# Reading the interface between a minibinder and RsfS

The binder covers a patch of ribosomal silencing factor RsfS where strands carrying aromatic and aliphatic side chains meet helices and acidic loops. The binder has 74 residues and presents mainly its first and third helices to this surface. Every structure and outcome described here is a prediction, with no binding measurement behind it.

Target sequence: MSGAIPRLAAPRSPIDPVHAPNLPETPIIDAKQLAVVAARIADEKKGEEIQVIEVGDQLKVADYFVIVSGTSRAHVRALYNDLHVRLKAAGHQHPRPEGVELGWWVVLDYGDVVVHILQPEAREYYDIERLYSDCPRVELADEPAIELPEAPAVHRGG

Starting binder sequence: SELRRQAREMLLRSYLKLLQIAGRDLTLEHIDELLRDINEAAARIGPAADGAARTFRDWLEMLRAKARARIAAQ

Predicted structure:
């Protein structure tokens, strides 16, 4: 063996890190984008009165709240399920939430983003938005288009 | 950090307690118990919890006012 073989096995062009394959076309890379994606998924599922609030300066332990109304127990549960399934497919997890069975008020904790799904009577009574009335709102119409994650194909376990 | 994670758990635990009773009338006793829990947790965690504790306390005080108004209307 006469020496090192420095030209072995390093294909630079076809597997360039700049062309990282299998990344989403518009990956969710920060808390604001995650909040916007969650809000747009909720809108697609006919969630009502959607607000995205920049709470970080006041709250300190999260950066964004997403608040959406579901018109019934069933609608709240459907909003929850669609958010859960699609955001999990995009790599975003939350601890096991409470309130899903009752469908009155569900909280999804994604770390820097917290999603609140409430029936209208619960939303009016708890009045979460009032505590953050001085916080800036994100105007969804002004945010860039982001490809929403899709639910994975139906599970075929078995 | 660890202290920020503890403050976050305190906030989420307080929300979870409210969710456990949200399918029923929220009582003044429920609110007083939550206020005690928040104050005790914030004291154990220290300054990292101050922002979350203040925010949640203010929220509970607003809910207390709503509960009193609801009782007075009965």
């Amino acid at each position: 063996m006469s020496g090192a073989i420095p030209r072995l096995a390093a294909p630079r062009s076809p597997i360039d890190p700049v062309h990282a394959p299998n990344l989403p076309e518009t990956p969710i890379i920060d808390a604001k984008q995650l909040a916007v994606v969650a809000a747009r998924i909720a809108d697609e599922k006919k969630g009502e009165e959607i607000q995205v609030i920049e709470v970080g300066d006041q709250l300190k332990v999260a950066d964004y709240f997403v608040i959406v109304s579901g018109t019934s127990r069933a609608h709240v549960r459907a909003l929850y399920n669609d958010l859960h399934v699609r955001l999990k497919a995009a790599g975003h997890q939350h601890p096991r939430p409470e309130g899903v069975e009752l469908g009155w008020w569900v909280v999804l904790d994604y770390g820097d983003v917290v999603v609140h799904i409430l029936q209208p009577e619960a939303r009016e009574y708890y009045d979460i938005e009032r505590l953050y009335s001085d916080c800036p709102r994100v105007e969804l119409a002004d945010e860039p288009a982001i490809e929403l994650p899709e639910a994975p194909a139906v599970h075929r376990g078995g | 950090s660890e202290l920020r994670r503890q403050a976050r758990e305190m906030l989420l635990r307080s929300y979870l307690k409210l969710l456990q009773i949200a399918g029923r009338d929220l009582t003044l006793e429920h609110i007083d118990e939550l206020l005690r829990d928040i104050n005790e947790a914030a004291a154990r965690i220290g300054p990292a919890a101050d922002g979350a504790a203040r925010t949640f306390r203010d929220w509970l005080e607003m809910l207390r006012a709503k509960a009193r108004a609801r009782i007075a209307a009965q």

## Trp59His and Ala67Val

With histidine in place of Trp59 and valine in place of Ala67, both in helix 3, the design is superior to the start by the score. His59 gives up target Trp105 but keeps the packing against Tyr126, Ile128 and Leu131 and the hydrogen bond to the Tyr126 backbone. The binder's loop backbone, at Ile21 and Gly23, gains hydrogen bonds to target Tyr126 and Tyr125. Position 67 stays peripheral, which suggests, without proving, that histidine matters more. Both mutations carry forward.

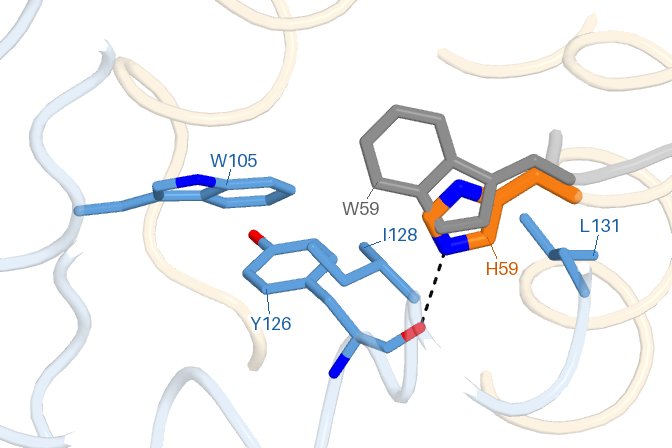
Histidine in place of Trp59, with the old side chain gray, the new one orange, and target Trp105, Tyr126, Ile128 and Leu131 blue. The close-ups each come from a single predicted structure, whose polar contacts are dashed; some don't hold up in repeat predictions, and the text doesn't count them.

## Leu12Arg and Leu18Ala

Helix 1 takes arginine in place of Leu12 and alanine in place of Leu18, and the modelled interaction gets much weaker. Leu12 had rested on target Asp109, while Leu18 only grazed Tyr126. Arginine beside an aspartate looks attractive, but the binder cannot be placed reliably, so the cause stays open.

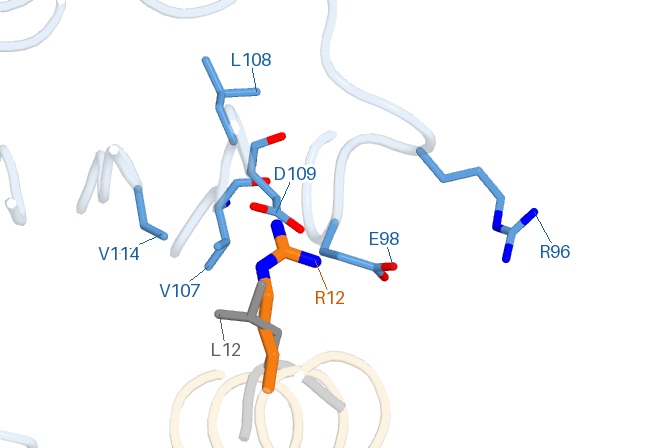
Arginine in place of Leu12, overlaid on the earlier pose near target Glu98, Val107 and Asp109.

## Arg4Lys

Lysine in place of Arg4 leaves the score essentially level. This helix 1 position still touches target Val61, but loses its salt bridges to Asp63 and Asp112 and its hydrogen bond to the Lys60 backbone. Perhaps a positive charge near these acidic loops is enough. Arg4 stays.

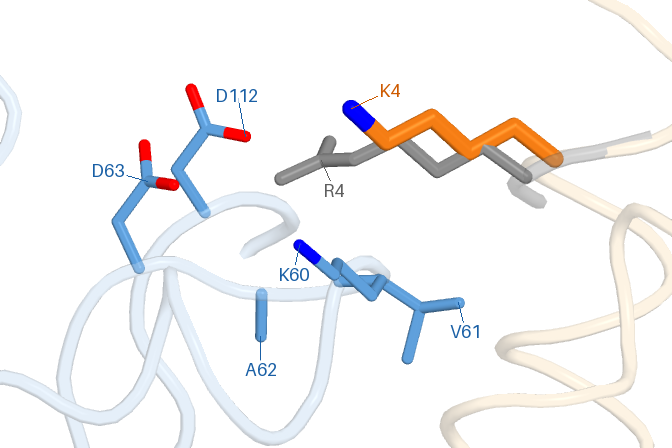
Lysine in place of Arg4, beside target Lys60, Val61, Asp63 and Asp112.

## Asp58Trp and Leu63Tyr

A design with tryptophan in place of Asp58 and tyrosine in place of Leu63 is inferior by the score. Trp58 settles against target Leu131, and Tyr63 keeps leucine's partners while adding a hydrogen bond to the target's Tyr126 backbone. Binder Lys66 loses its packing on target Tyr125, so the larger rings may disturb how helix 3 sits.

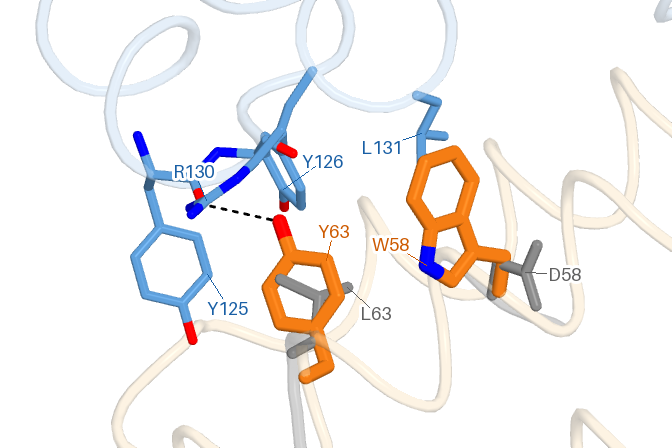
Tyrosine in place of Leu63 and tryptophan in place of Asp58, with target Tyr125, Tyr126, Arg130 and Leu131.

## Leu19Phe and His59Arg

Phenylalanine in place of Leu19, together with arginine in place of His59, makes the modelled interaction far weaker. The old side chains lay against target Trp105 and the Tyr126, Ile128 and Leu131 cluster, respectively. Extra bulk or charge could be costly in such nonpolar surroundings, but no dependable structure emerges to check this against.

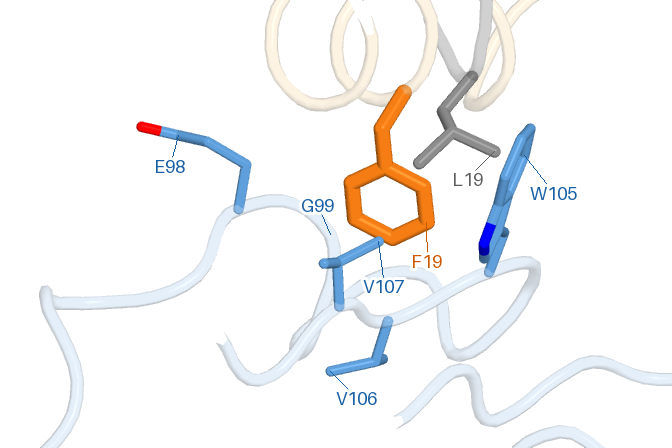
Phenylalanine in place of Leu19, near target Glu98, Trp105 and Val107.

## Ala7Leu and His59Gln

With leucine in place of Ala7 and glutamine in place of His59, the modelled interaction weakens. Leu7, in helix 1, finds no lasting partner. Gln59 retains only target Leu131, losing Ile128 and all contact with Tyr126. A flexible amide seems a poor substitute for the ring, although Leu7 may share the blame.

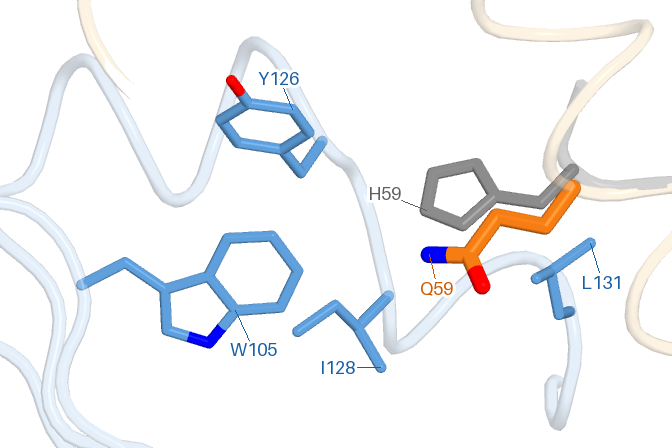
Glutamine in place of His59, among target Trp105, Tyr126, Ile128 and Leu131.

## Arg4Gln and Leu26Phe

Next come glutamine in place of Arg4 and phenylalanine in place of Leu26, a pair that is inferior by the score. Neutral Gln4 has no steady hold on the target's acidic loops. In the binder's loop, Phe26 reaches target Tyr126, but the backbone hydrogen bonds from binder Ile21 and Gly23 disappear. Either loss could account for the result.

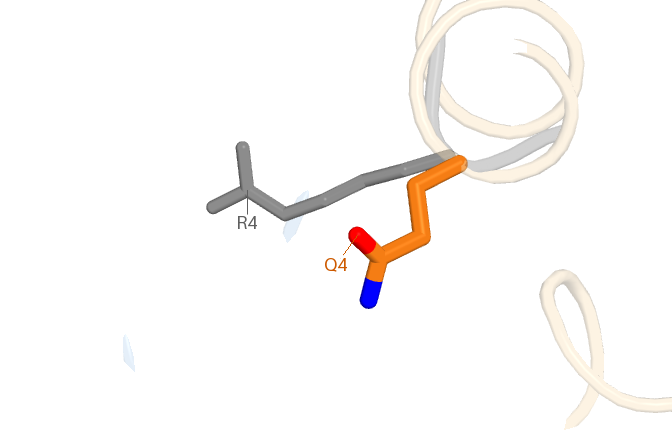
Glutamine in place of Arg4, with the old binder overlaid on the new pose and no target residue near enough to draw.

## Arg4Met and Arg8Phe

Putting methionine in place of Arg4 and phenylalanine in place of Arg8 weakens the modelled interaction sharply, and no trustworthy pose results. The arginines had formed salt bridges with target Asp63, Asp112 and Asp109 and hydrogen bonds to the loop backbone. Nonpolar side chains can supply neither, which is the likely explanation.

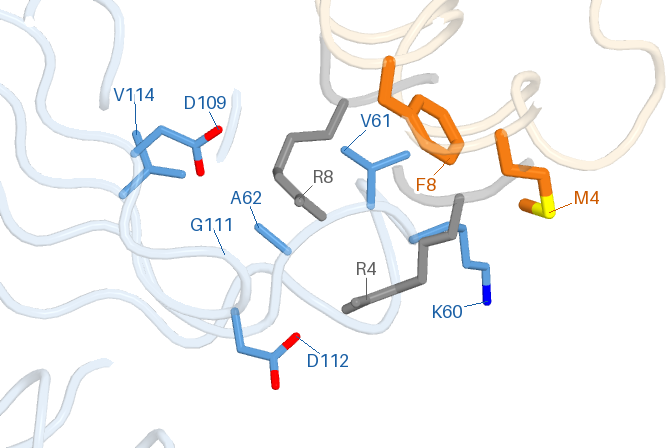
Phenylalanine in place of Arg8 and methionine in place of Arg4, overlaid on the earlier pose by target Lys60, Val61, Asp109 and Asp112.

## His59Ser

Serine in place of His59 is inferior by the score to the best design so far. The short side chain only brushes target Leu131, giving up the packing on Tyr126 and Ile128 and the hydrogen bond to the backbone. As a lone mutation, it shows that histidine contributes, probably by combining reach with a hydrogen bond donor.

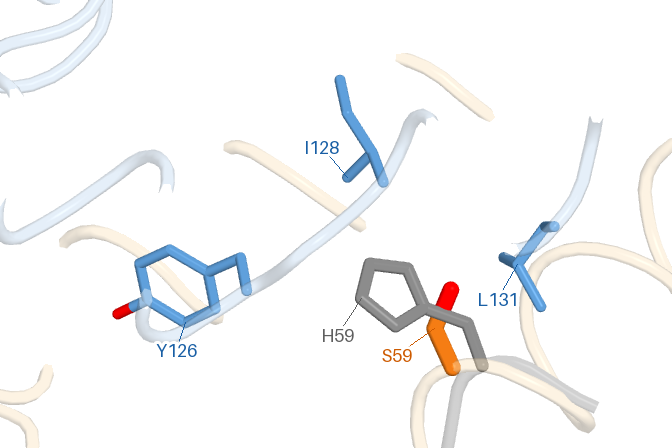
Serine in place of His59, facing target Tyr126, Ile128 and Leu131.

## Ala52Leu and Leu63Met

When helix 3 carries leucine in place of Ala52 and methionine in place of Leu63, the modelled interaction gets weaker. Met63 keeps the same target tyrosines, while Leu52 trades a backbone hydrogen bond with target Leu59 for packing. The binder shifts, losing the Ile21 and Gly23 hydrogen bonds and Arg4's salt bridge to target Asp63. Bulk at position 52 may lever it out of place.

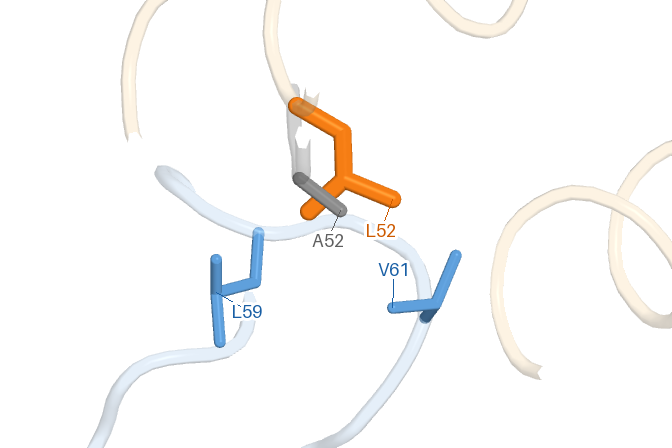
Leucine in place of Ala52, next to target Leu59 and Val61.

## Asp58Asn and Leu63Phe

The design with asparagine in place of Asp58 and phenylalanine in place of Leu63 is greatly inferior by the score. Asp58 had hardly engaged the target, whereas Leu63 lay against its Tyr125 and Tyr126. A ring at position 63 may fit poorly, as the tyrosine design also hints, but the predicted complex is too uncertain to say.

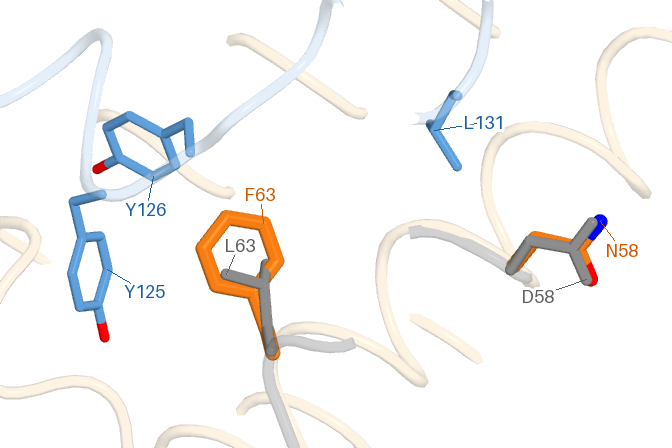
Phenylalanine in place of Leu63 and asparagine in place of Asp58, with target Tyr125, Tyr126 and Leu131.

## Leu12Ser and Leu19Phe

Serine in place of Leu12 and phenylalanine in place of Leu19 give a weaker modelled interaction. Ser12 scarcely reaches target Asp109. Phe19 spreads beyond target Trp105 to Leu102 and Trp104, yet the adjoining binder loop loses its hydrogen bonds to the target tyrosines. The ring may be propping that loop away from the surface.

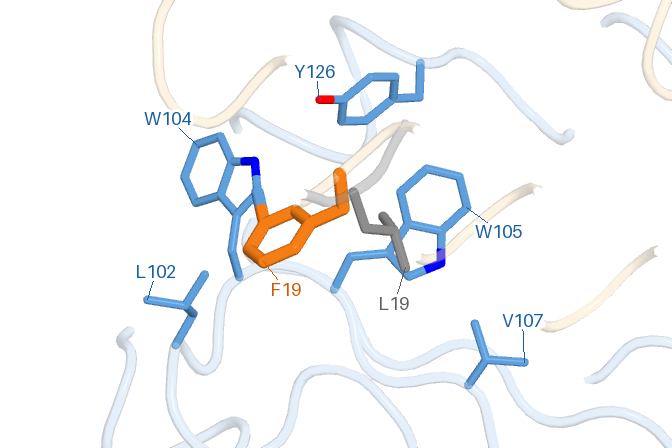
Phenylalanine in place of Leu19, among target Leu102, Trp104, Trp105 and Tyr126.

## Leu11Ile and Leu19Tyr

With isoleucine in place of Leu11 and tyrosine in place of Leu19, the design comes out inferior by the score. Ile11 loses leucine's packing on target Leu59, and binder Ala52 loses its hydrogen bond to that same residue. Tyr19 meets only target Trp105, as leucine did, so its extra size appears to buy nothing.

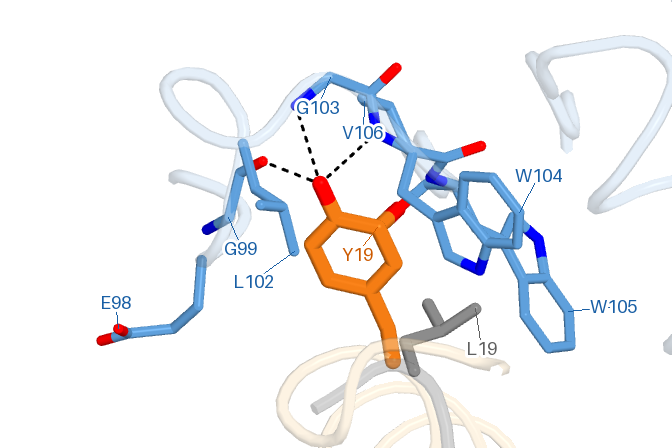
Tyrosine in place of Leu19, near target Glu98, Leu102, Trp104 and Trp105.

## Leu19Gly

Glycine in place of Leu19 makes the modelled interaction much stronger. The position itself now only skims target Trp104 and Trp105, and the gains lie elsewhere on helix 1. Binder Leu12 reaches target Val107, while binder Tyr15 packs against target Phe65 and hydrogen bonds to Tyr132. Glycine usually costs helix stability, but here removing the side chain plausibly lets the helix sit closer. This becomes the best design so far.

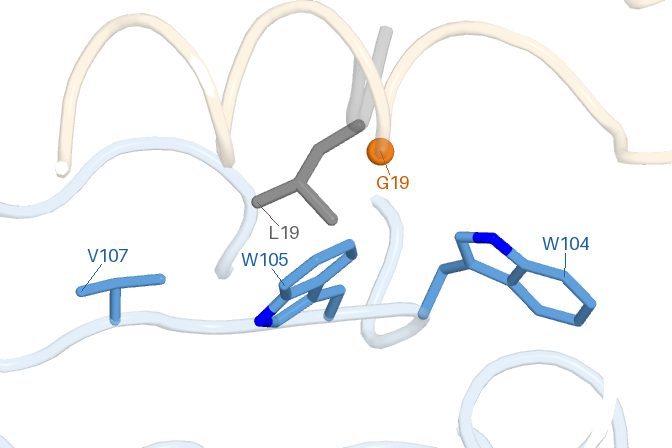
Glycine in place of Leu19, opposite target Trp104, Trp105 and Val107.

## Arg4Lys and Leu18Pro

On this new background, lysine in place of Arg4 with proline in place of Leu18 is far inferior by the score. Lys4 loses the salt bridges. Pro18 keeps contact with target Tyr126, but binder Leu11 leaves target Leu59, and binder Leu12 leaves target Val107 and Val114. Since lysine alone was tolerated earlier, distortion of helix 1 by proline is the likelier cause.

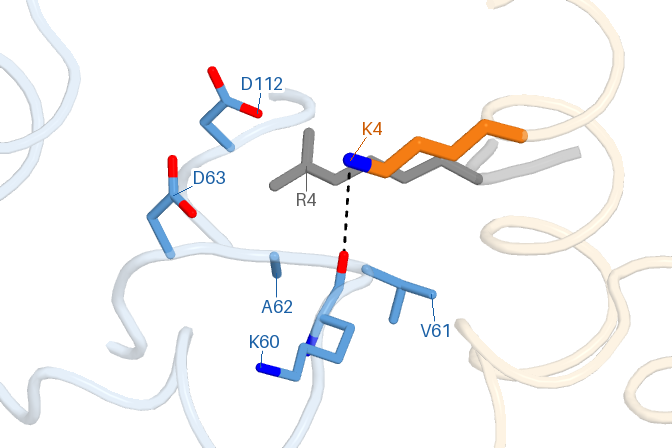
Lysine in place of Arg4, with target Lys60, Val61, Asp63 and Asp112.

## Leu12Val and Leu16Gln

Valine in place of Leu12 and glutamine in place of Leu16 yield a design superior by the score. Val12 releases target Val107 but keeps Asp109 and Val114. Gln16 leaves target Glu98, still lies against Val107 and adds a hydrogen bond to its backbone, suggesting that this strand welcomes a polar partner. Binder Leu18, Gln20 and Ile21 also pick up target Trp105, Glu98 and Trp104, respectively. Both mutations are kept, and their effects cannot be separated.

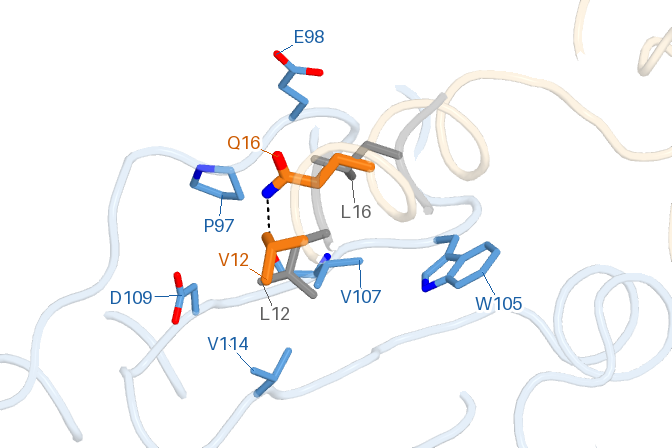
Valine in place of Leu12 and glutamine in place of Leu16, against target Glu98, Val107, Asp109 and Val114.

## Leu18Ser and Lys66Glu

With serine in place of Leu18 and glutamate in place of Lys66, the modelled interaction becomes far weaker. Ser18 keeps the backbone hydrogen bond to target Tyr126 but no longer covers Trp105. Glu66 loses lysine's packing and hydrogen bond at target Tyr125, and may be repelled by nearby Asp127. Both helices thus give up contacts at once.

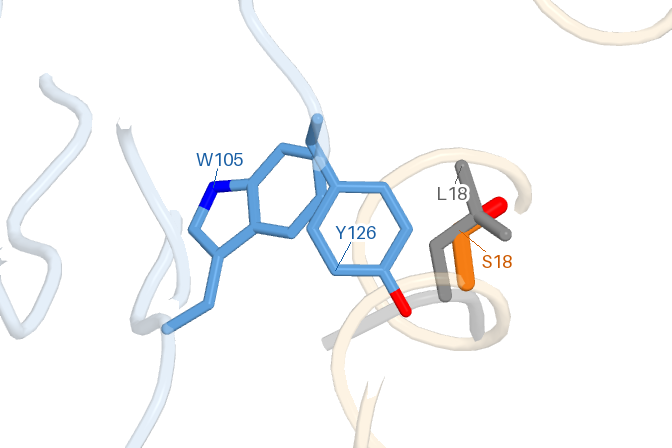
Serine in place of Leu18, beside target Trp105 and Tyr126.

## The resulting design and what RsfS asks of a binder

The best design overall combines Val12, Gln16, Gly19, His59 and Val67. It is far superior to the start by the score, and its interface is predicted with confidence.

Final binder sequence: SELRRQAREMLVRSYQKLGQIAGRDLTLEHIDELLRDINEAAARIGPAADGAARTFRDHLEMLRAKVRARIAAQ

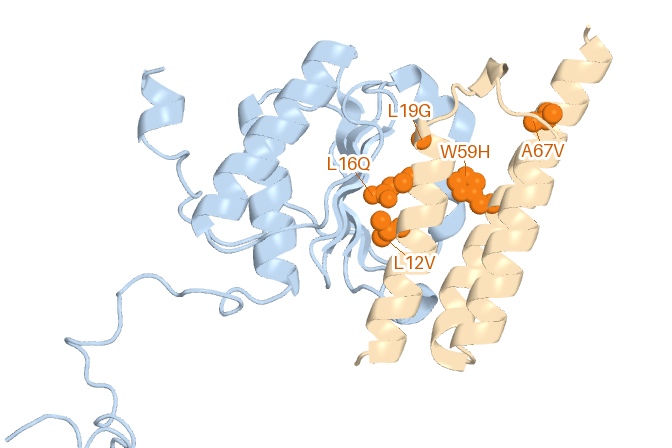
The whole final complex, with the target pale blue, the binder pale orange and the side chains that differ from the start as orange spheres.

At the beginning of helix 1, the predictions favor positive charge facing the target's aspartates: arginine at binder positions 4 and 8, with lysine tolerated at 4 as a lone mutation. Further along, they favor Leu11, Val12, Tyr15 and Leu18 for packing, and Gln16 for bonding to the target's strand backbone. Position 19 does best with no side chain, which is the largest gain traceable to a single mutation.

On helix 3, the predictions favor a small Ala52, a His59 that both packs and donates a hydrogen bond, and Leu63 and Lys66 against the target's Tyr125 and Tyr126 patch. The binder loop at Ile21 and Gly23 should stay within hydrogen bonding reach of those tyrosines. The predictions argue against aromatic rings at binder positions 19 and 63, bulk at 52, proline or small side chains at 18, serine, glutamine or arginine at 59, and loss of positive charge at 4, 8 or 66. Most of these warnings come from paired mutations, so they are less certain than the preferences for Gly19 and for histidine over serine at 59.